# Nanobody replacements against an NlpC/P60 domain-containing protein

Target, an NlpC/P60 domain-containing protein from Spirosomataceae: MYGQKAYSPRVFVKECKKYIGTPYKFGGNDQRGIDCSGVICNAFSTFDIKIPRVSHQQAETFRTLKKLEKARKGDLVYFKTSGSRINHTGVIVKKKGKRKILFLHASTSGGVRIDDLASDYWKNKFVKVTRPIEYHRSK

Starting nanobody, numbered sequentially rather than by an antibody scheme: QVQLVESGGGLVQAGDSLRLSCAASGRTSSLILVGWFRQAPGKERERVASIIPADDDPDYADSVKGRFTISRDNAKRTLYLQMNTLKPEDTAVYYCAAPDKYQKNYWGQGTQVTVSS

Here is the predicted structure of the unmutated complex.
């Protein structure tokens, strides 16, 4: 009830897209510098939905999809770019067929941008995809 | 491996229009996802507009909304920026960008837009 806003994957993605081109900054929270999990937190705040600030905790917040090909716009994707723990988060912004999935994230060297999950670099670091509708229903 | 070339800049008067093009060349197995950015002297580079391939919902910086229109020609792998009602504060070098295979971006050399009052 409280915090029950009309969640929309389309609006959530639109809020994330406002950060495209923002430089990467670890722990950053604004247009001057932001990190991957910060983009996600800021976009959810427009719905008064609070989630953990760090990527590996975000990865445990919503329902995990069994198959990547079932993913949709607005689903969250998680990666291990270094080390043994999920340390990177993005949001699916477009799906073209079963194999071309575009996601928005804050690249450490390129800033907030859109990449293809099928690329060798991102495919090899991909861990899982989650769907943020379970948060609404558990309240 | 990917090269980006901006064109269409020039010197114009306030109120004029310009159309910028960003052509991508080279081998790529993925869509070229580019946005338009600009950098005025003494300022940091800022986002002007972005568009996702096959997306009918582009995103604009507030300073250009209603005046600039981004569009994409999928067949030519070219991104366009139609700039209407130009103002002196639009004076900048305009760049397009696309992700590389890793975590960096390809950037073009830029095209100068100068708007005199």
């Amino acid at each position: 009830m409280y915090g029950q806003k009309a969640y929309s994957p389309r609006v959530f993605v639109k809020e994330c897209k406002k950060y495209i081109g923002t430089p990467y900054k670890f722990g950053g929270n604004d247009q001057r510098g932001i990190d991957c999990s910060g983009v996600i937190c800021n976009a959810f705040s427009t719905f008064d939905i609070k989630i953990p600030r760090v990527s590996h905790q975000q990865a445990e917040t919503f329902r995990t999809l069994k198959k990547l090909e079932k993913a949709r716009k607005g689903d969250l994707v998680y990666f291990k770019t270094s080390g043994s723990r999920i340390n990177h988060t993005g949001v699916i912004v477009k799906k073209k067929g079963k194999r071309k999935i575009l996601f928005l994230h804050a690249s450490t060297s390129g800033g907030v941008r859109i990449d293809d999950l099928a690329s060798d670099y991102w495919k090899n670091k991909f861990v899982k995809v989650t769907r943020p509708i379970e948060y609404h229903r558990s309240k | 491996q990917v090269q980006l070339v901006e064109s269409g800049g020039g010197l114009v008067q306030a109120g004029d229009s310009l159309r910028l093009s960003c052509a991508a060349s080279g081998r790529t197995s993925s869509l070229i996802l580019v946005g338009w950015f600009r950098q005025a002297p003494g300022k940091e580079r800022e986002r002007v507009a972005s568009i996702i391939p096959a997306d009918d919902d582009p995103d604009y910086a507030d300073s250009v909304k209603g005046r600039f229109t981004i569009s994409r020609d999928n067949a030519k792998r070219t991104l366009y920026l139609q700039m209407n009602t130009l103002k002196p504060e639009d004076t900048a070098v305009y760049y397009c960008a696309a992700p590389d295979k890793y975590q960096k971006n390809y950037w073009g050399q830029g095209t100068q837009v100068t708007v005199s009052s």

All structures and outcomes here are computed predictions, untested by experiment.

## 1. D57E

What does lengthening an acidic CDR2 side chain with D57E do?

Predicted affinity falls sharply. Asp57 forms a salt bridge with target Lys14 and hydrogen-bonds through its backbone to Lys17, whereas the variant cannot be placed reliably. Since the charge is unchanged, the extra length may be responsible.

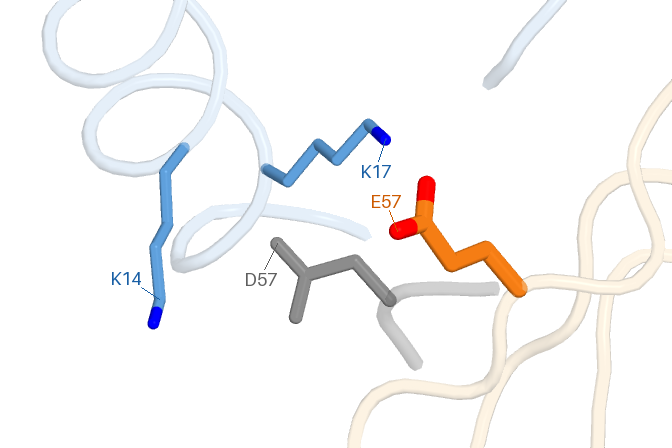
D57E near target Lys14 and Lys17, with the old side chain gray, the new one orange and target residues blue. The close-ups each come from a single predicted structure, whose polar contacts are dashed; the text goes by what most predictions agree on, which may be fewer bonds.

## 2. P99E and D100Y

How do P99E and D100Y fare together in CDR3?

The pair ranks far lower. Pro99 rests against target Arg113, and Asp100 grazes Arg113 and Asp115. The variant has no dependable binding geometry, and neither replacement can be blamed alone.

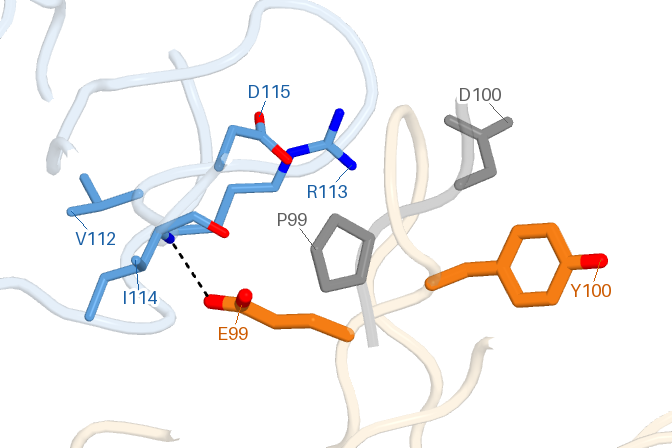
P99E and D100Y beside target Val112, Arg113, Ile114 and Asp115.

## 3. I52V

Does trimming a carbon from CDR2 with I52V matter?

It is predicted to be tolerated, without displacing the starting design. Like isoleucine, valine lies against target Lys17, Val93 and Ile114, which may explain the similar ranking, although binder Asp57 loses its hydrogen bond to Lys17.

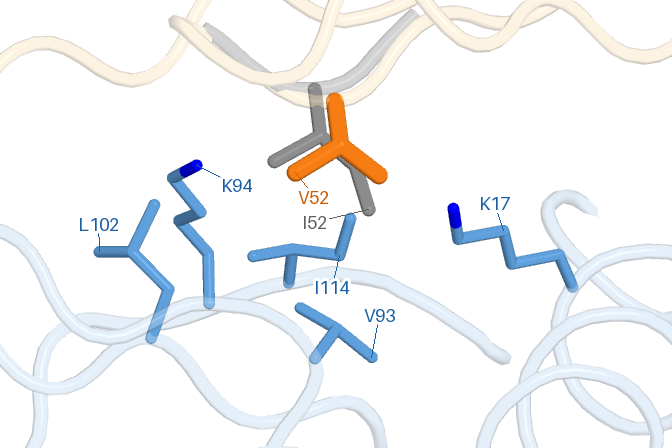
I52V among target Lys17, Val93 and Ile114.

## 4. D59E and N105D

What follows from combining D59E in CDR2 with N105D in CDR3?

The calculation strongly disfavors the combination. Asp59 only brushes target Lys14, Lys17 and Lys18, while Asn105 hydrogen-bonds to target Arg113 and the Gly110 backbone. No reliable complex emerges for the variant, and either replacement could be the cause.

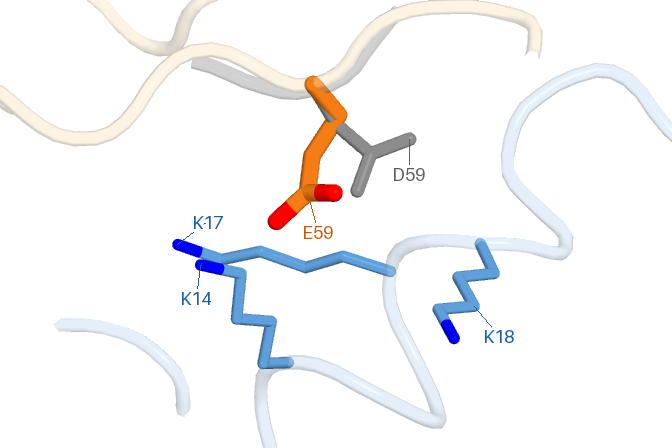
D59E near target Lys14, Lys17 and Lys18.

## 5. Q103E

What happens when Q103E turns a CDR3 amide into an acid?

Predicted affinity rises, making this the best design so far. Glu103 keeps most of glutamine's contacts, including hydrogen bonds to target Ser107 and Tyr121 and packing against Trp122, but loses the bond to the Thr108 side chain. A carboxylate may accept hydrogen bonds more strongly, though the contacts alone do not explain the gain.

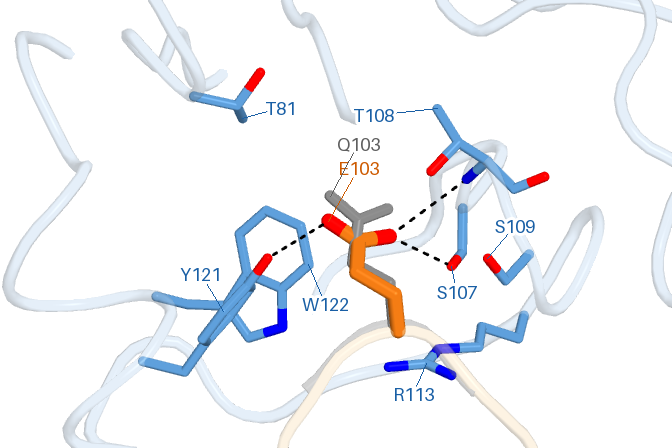
Q103E among target Ser107, Thr108, Tyr121 and Trp122.

## 6. P99Y and K101Y

With Glu103 in place, how does CDR3 take two tyrosines, P99Y and K101Y?

They are predicted to be very damaging. Pro99 sits against target Arg113 and Lys101 just reaches target Tyr121, but the variant's placement is uncertain. The two effects cannot be separated here.

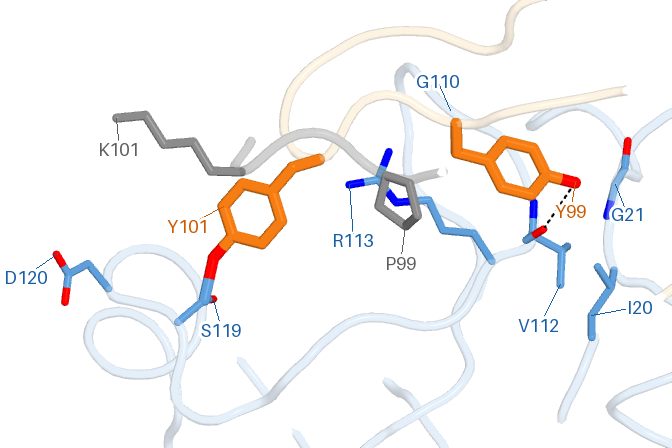
P99Y and K101Y with target Ile20, Arg113, Ser119 and Asp120.

## 7. I52L

What does moving a side-chain branch in CDR2 with I52L do?

This variant ranks far lower. Leu52 keeps target Val93 and Ile114 and trades Lys17 for Lys94 and Leu102, while binder Asp100 gains a salt bridge to target Arg113. These contacts do not explain the drop. Since valine is tolerated, the position may prefer branching next to the backbone.

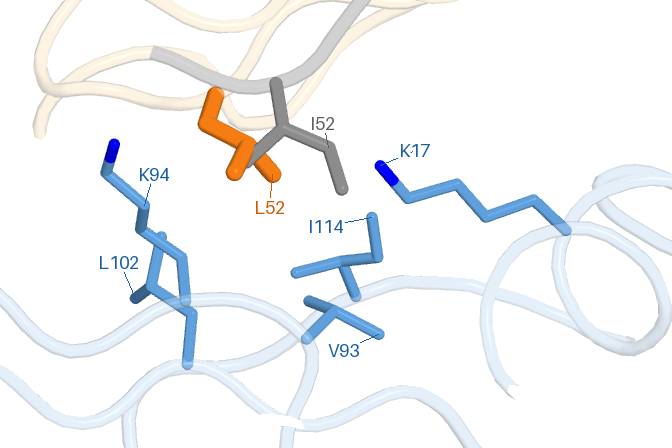
I52L among target Val93, Lys94, Leu102 and Ile114.

## 8. P99F

How does P99F, placing an aromatic ring in CDR3, compare?

Predicted affinity rises greatly, and Phe99 is carried forward with Glu103. Like proline, it lies against target Arg113, but the nanobody shifts. Binder Leu33 now meets target Ile20 and Ile114, and binder Glu44 meets Gln31, while binder Phe37 and Arg47 leave target Gly21 and Lys18, respectively. The gain may reflect both this reseating and the broader face the ring offers arginine.

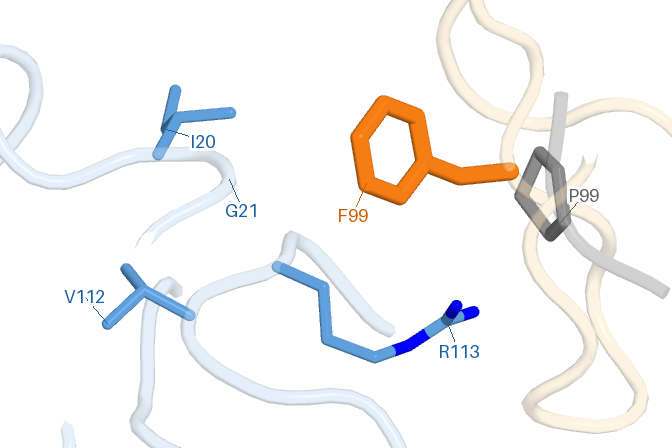
P99F near target Ile20, Val112 and Arg113, with the old binder superimposed on the new pose.

## 9. D55N

What is the effect of neutralizing a CDR2 acid with D55N?

The calculation heavily disfavors it. In the best design so far, Asp55 forms salt bridges with target Lys94 and Lys96. Asparagine is similar in size but yields no convincing complex, suggesting that charge matters beside these lysines.

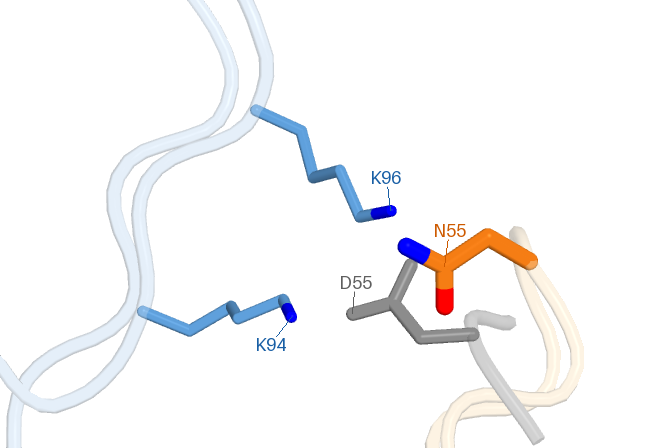
D55N beside target Lys94 and Lys96.

## 10. F99Y

Does adding a hydroxyl in CDR3 with F99Y change anything?

Predicted affinity falls steeply. Phe99 presses against target Arg113, whereas the tyrosine variant finds no reliable orientation. The hydroxyl may lack room or a hydrogen-bonding partner, which could also contribute to the earlier result with P99Y and K101Y.

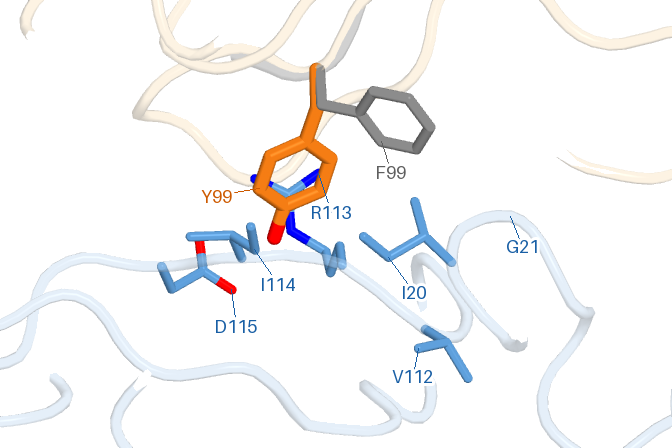
F99Y near target Ile20, Val112 and Arg113, with the variant superimposed on the earlier design's pose.

## 11. D59Q

How does D59Q, a longer and neutral side chain in CDR2, fare?

It ranks far below the best design so far, where Asp59 now forms a salt bridge with target Lys17. Glutamine cannot make that ion pair, which may be why the variant has no well-defined placement.

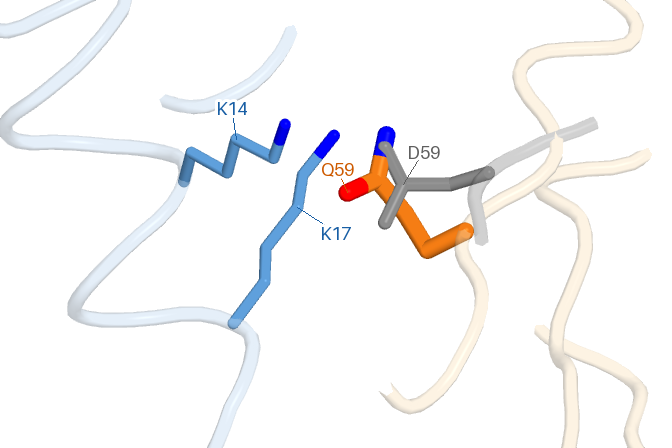
D59Q beside target Lys14 and Lys17.

## 12. A54Y

What does the added bulk of A54Y do in CDR2?

The ranking is essentially unchanged, and alanine stays. Ala54 skims target Lys96 and Lys100, and Tyr54 only skims Lys96. The position appears to have spare room that the ring does not turn into useful contact.

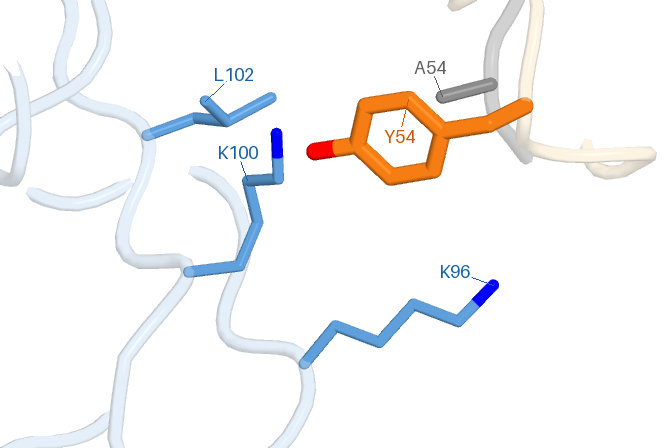
A54Y near target Lys96, Lys100 and Leu102.

## 13. I32L

How does CDR1 respond to the isomer exchange I32L?

Predicted affinity holds about level, and the replacement is not kept. Ile32 contacts target Asp115 and Asp116, while leucine retains only Asp115, and binder Leu33 loses target Ile114. These packing details seem to carry little weight.

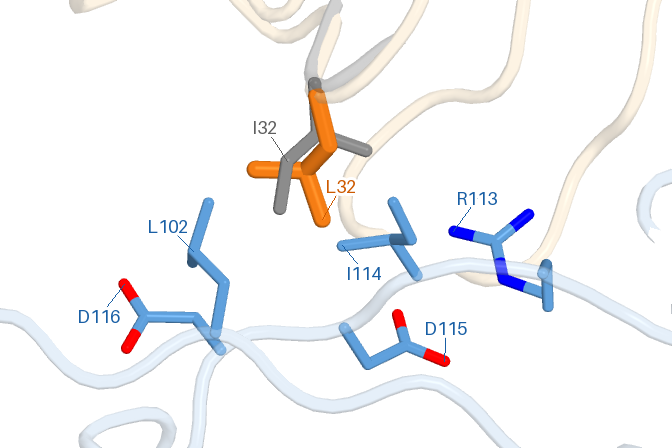
I32L near target Ile114, Asp115 and Asp116.

## 14. N105E

What comes of introducing an acid into CDR3 with N105E?

It is predicted to be severely damaging. Asn105 hydrogen-bonds to target Arg113 and the Gly110 backbone, while the variant cannot be positioned with confidence. Glutamate is longer and lacks the amide's hydrogen-bond donor, so it probably cannot serve both partners.

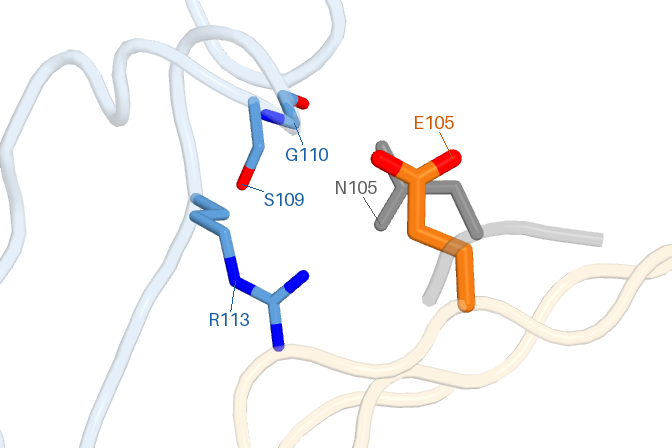
N105E beside target Ser109, Gly110 and Arg113.

## 15. P53V and A54V

What do adjacent valines, P53V and A54V, do in CDR2?

The calculation favors the pair, and both are carried forward. Position 53 has no persistent target contact before or after, and Val54 adds only glancing contacts with target Lys94 and Leu102. Elsewhere, binder Ile32 and Ile52 gain packing against target Ile114, and Ile52 trades Leu102 for Lys94. Binder Asp55 and Asp59 lose their salt bridges to Lys96 and Lys17, respectively. The benefit may come from loop repacking, but neither valine can be credited alone.

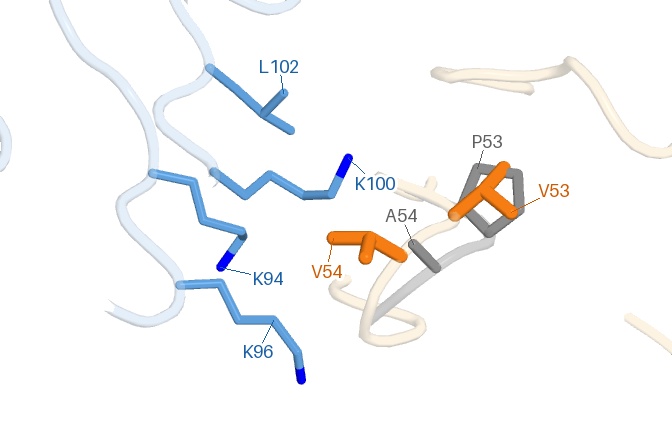
P53V and A54V near target Lys94, Lys96, Lys100 and Leu102.

## 16. D59K

What happens when D59K reverses a CDR2 charge?

Predicted affinity falls a long way. Asp59 now pairs with target Lys14, and the variant gives no trustworthy complex. Lysine would probably be repelled here, and together with D59Q this suggests a need for negative charge.

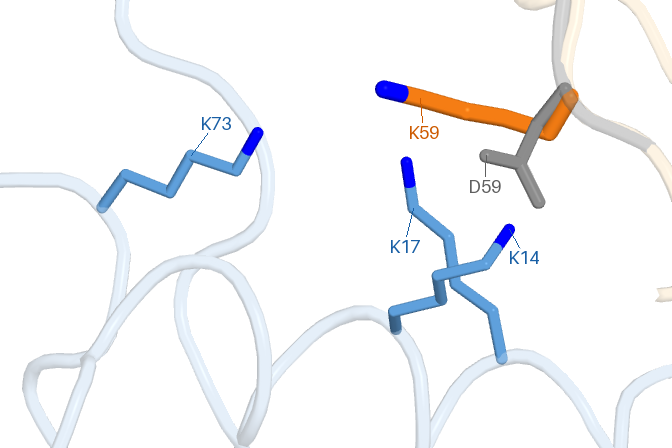
D59K near target Lys14, Lys17 and Lys73, with the variant superimposed on the earlier design's pose.

## 17. N105D

How does the CDR3 replacement N105D fare on its own?

It ranks much lower. Asp105 turns the hydrogen bond with target Arg113 into a salt bridge but loses the bond to the Gly110 backbone. With both acids disfavored, asparagine's donor group seems worth more than an added charge.

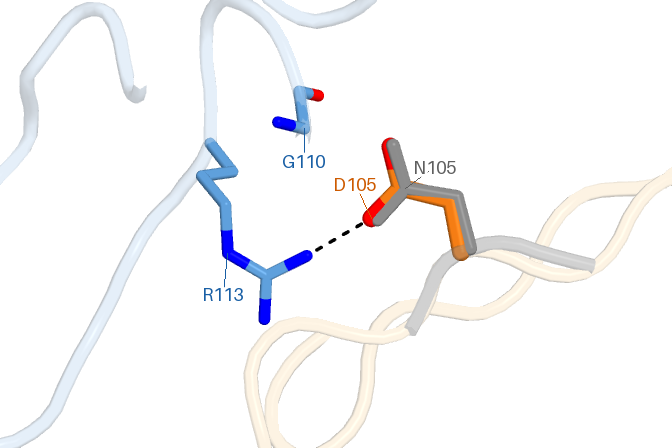
N105D beside target Gly110 and Arg113.

## 18. D55W

What results from putting a large aromatic into CDR2 with D55W?

Predicted affinity falls, so Asp55 stays. Tryptophan keeps contact with target Lys94 and Lys96 and reaches Lys100 and Leu102, but gives up the Lys94 salt bridge. Binder Ile52 also loses target Ile114, and binder Asp59 switches from Lys14 to Lys17. Extra packing may partly offset the missing charge, as the penalty is milder than that of D55N in an earlier design.

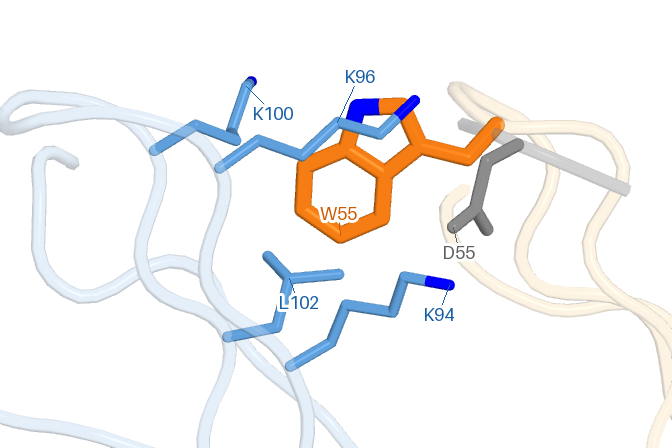
D55W among target Lys94, Lys96, Lys100 and Leu102.

## What this target wants from a binder

The best design overall carries P53V, A54V, P99F and Q103E and ranks far above the start: QVQLVESGGGLVQAGDSLRLSCAASGRTSSLILVGWFRQAPGKERERVASIIVVDDDPDYADSVKGRFTISRDNAKRTLYLQMNTLKPEDTAVYYCAAFDKYEKNYWGQGTQVTVSS

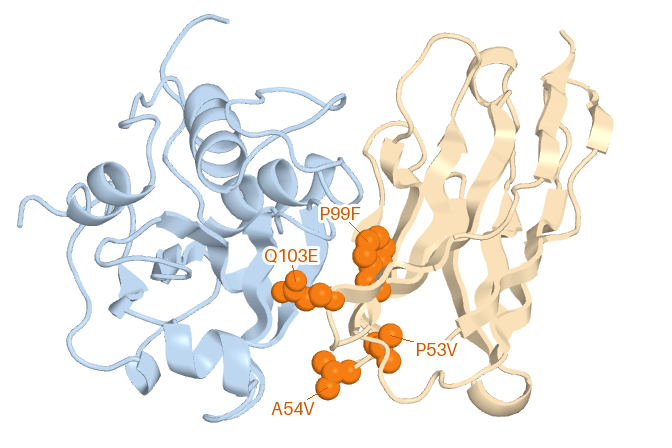
The final complex, with the target pale blue, the binder pale orange and the side chains from P53V, A54V, P99F and Q103E as orange spheres.

In CDR3, the predictions favor phenylalanine at 99 against target Arg113, and asparagine at 105 bridging Arg113 and the Gly110 backbone. They also favor glutamate at 103, which in the confidently modelled final complex hydrogen-bonds to target Ser107, Ser109 and Trp122, despite the nearby like charge of Asp115.

In CDR2, they favor short acids facing target lysines, with Asp55 and Asp57 at Lys94 and Asp59 at Lys14. Position 52 suits isoleucine or valine against target Ile114, and valines at 53 and 54 are favored as a pair.

The calculations argue against removing the negative charge at 55 or 59, lengthening Asp57, or placing leucine at 52, tyrosine at 99 or an acid at 105. At these positions, even a chemically modest replacement can cost much of the predicted affinity.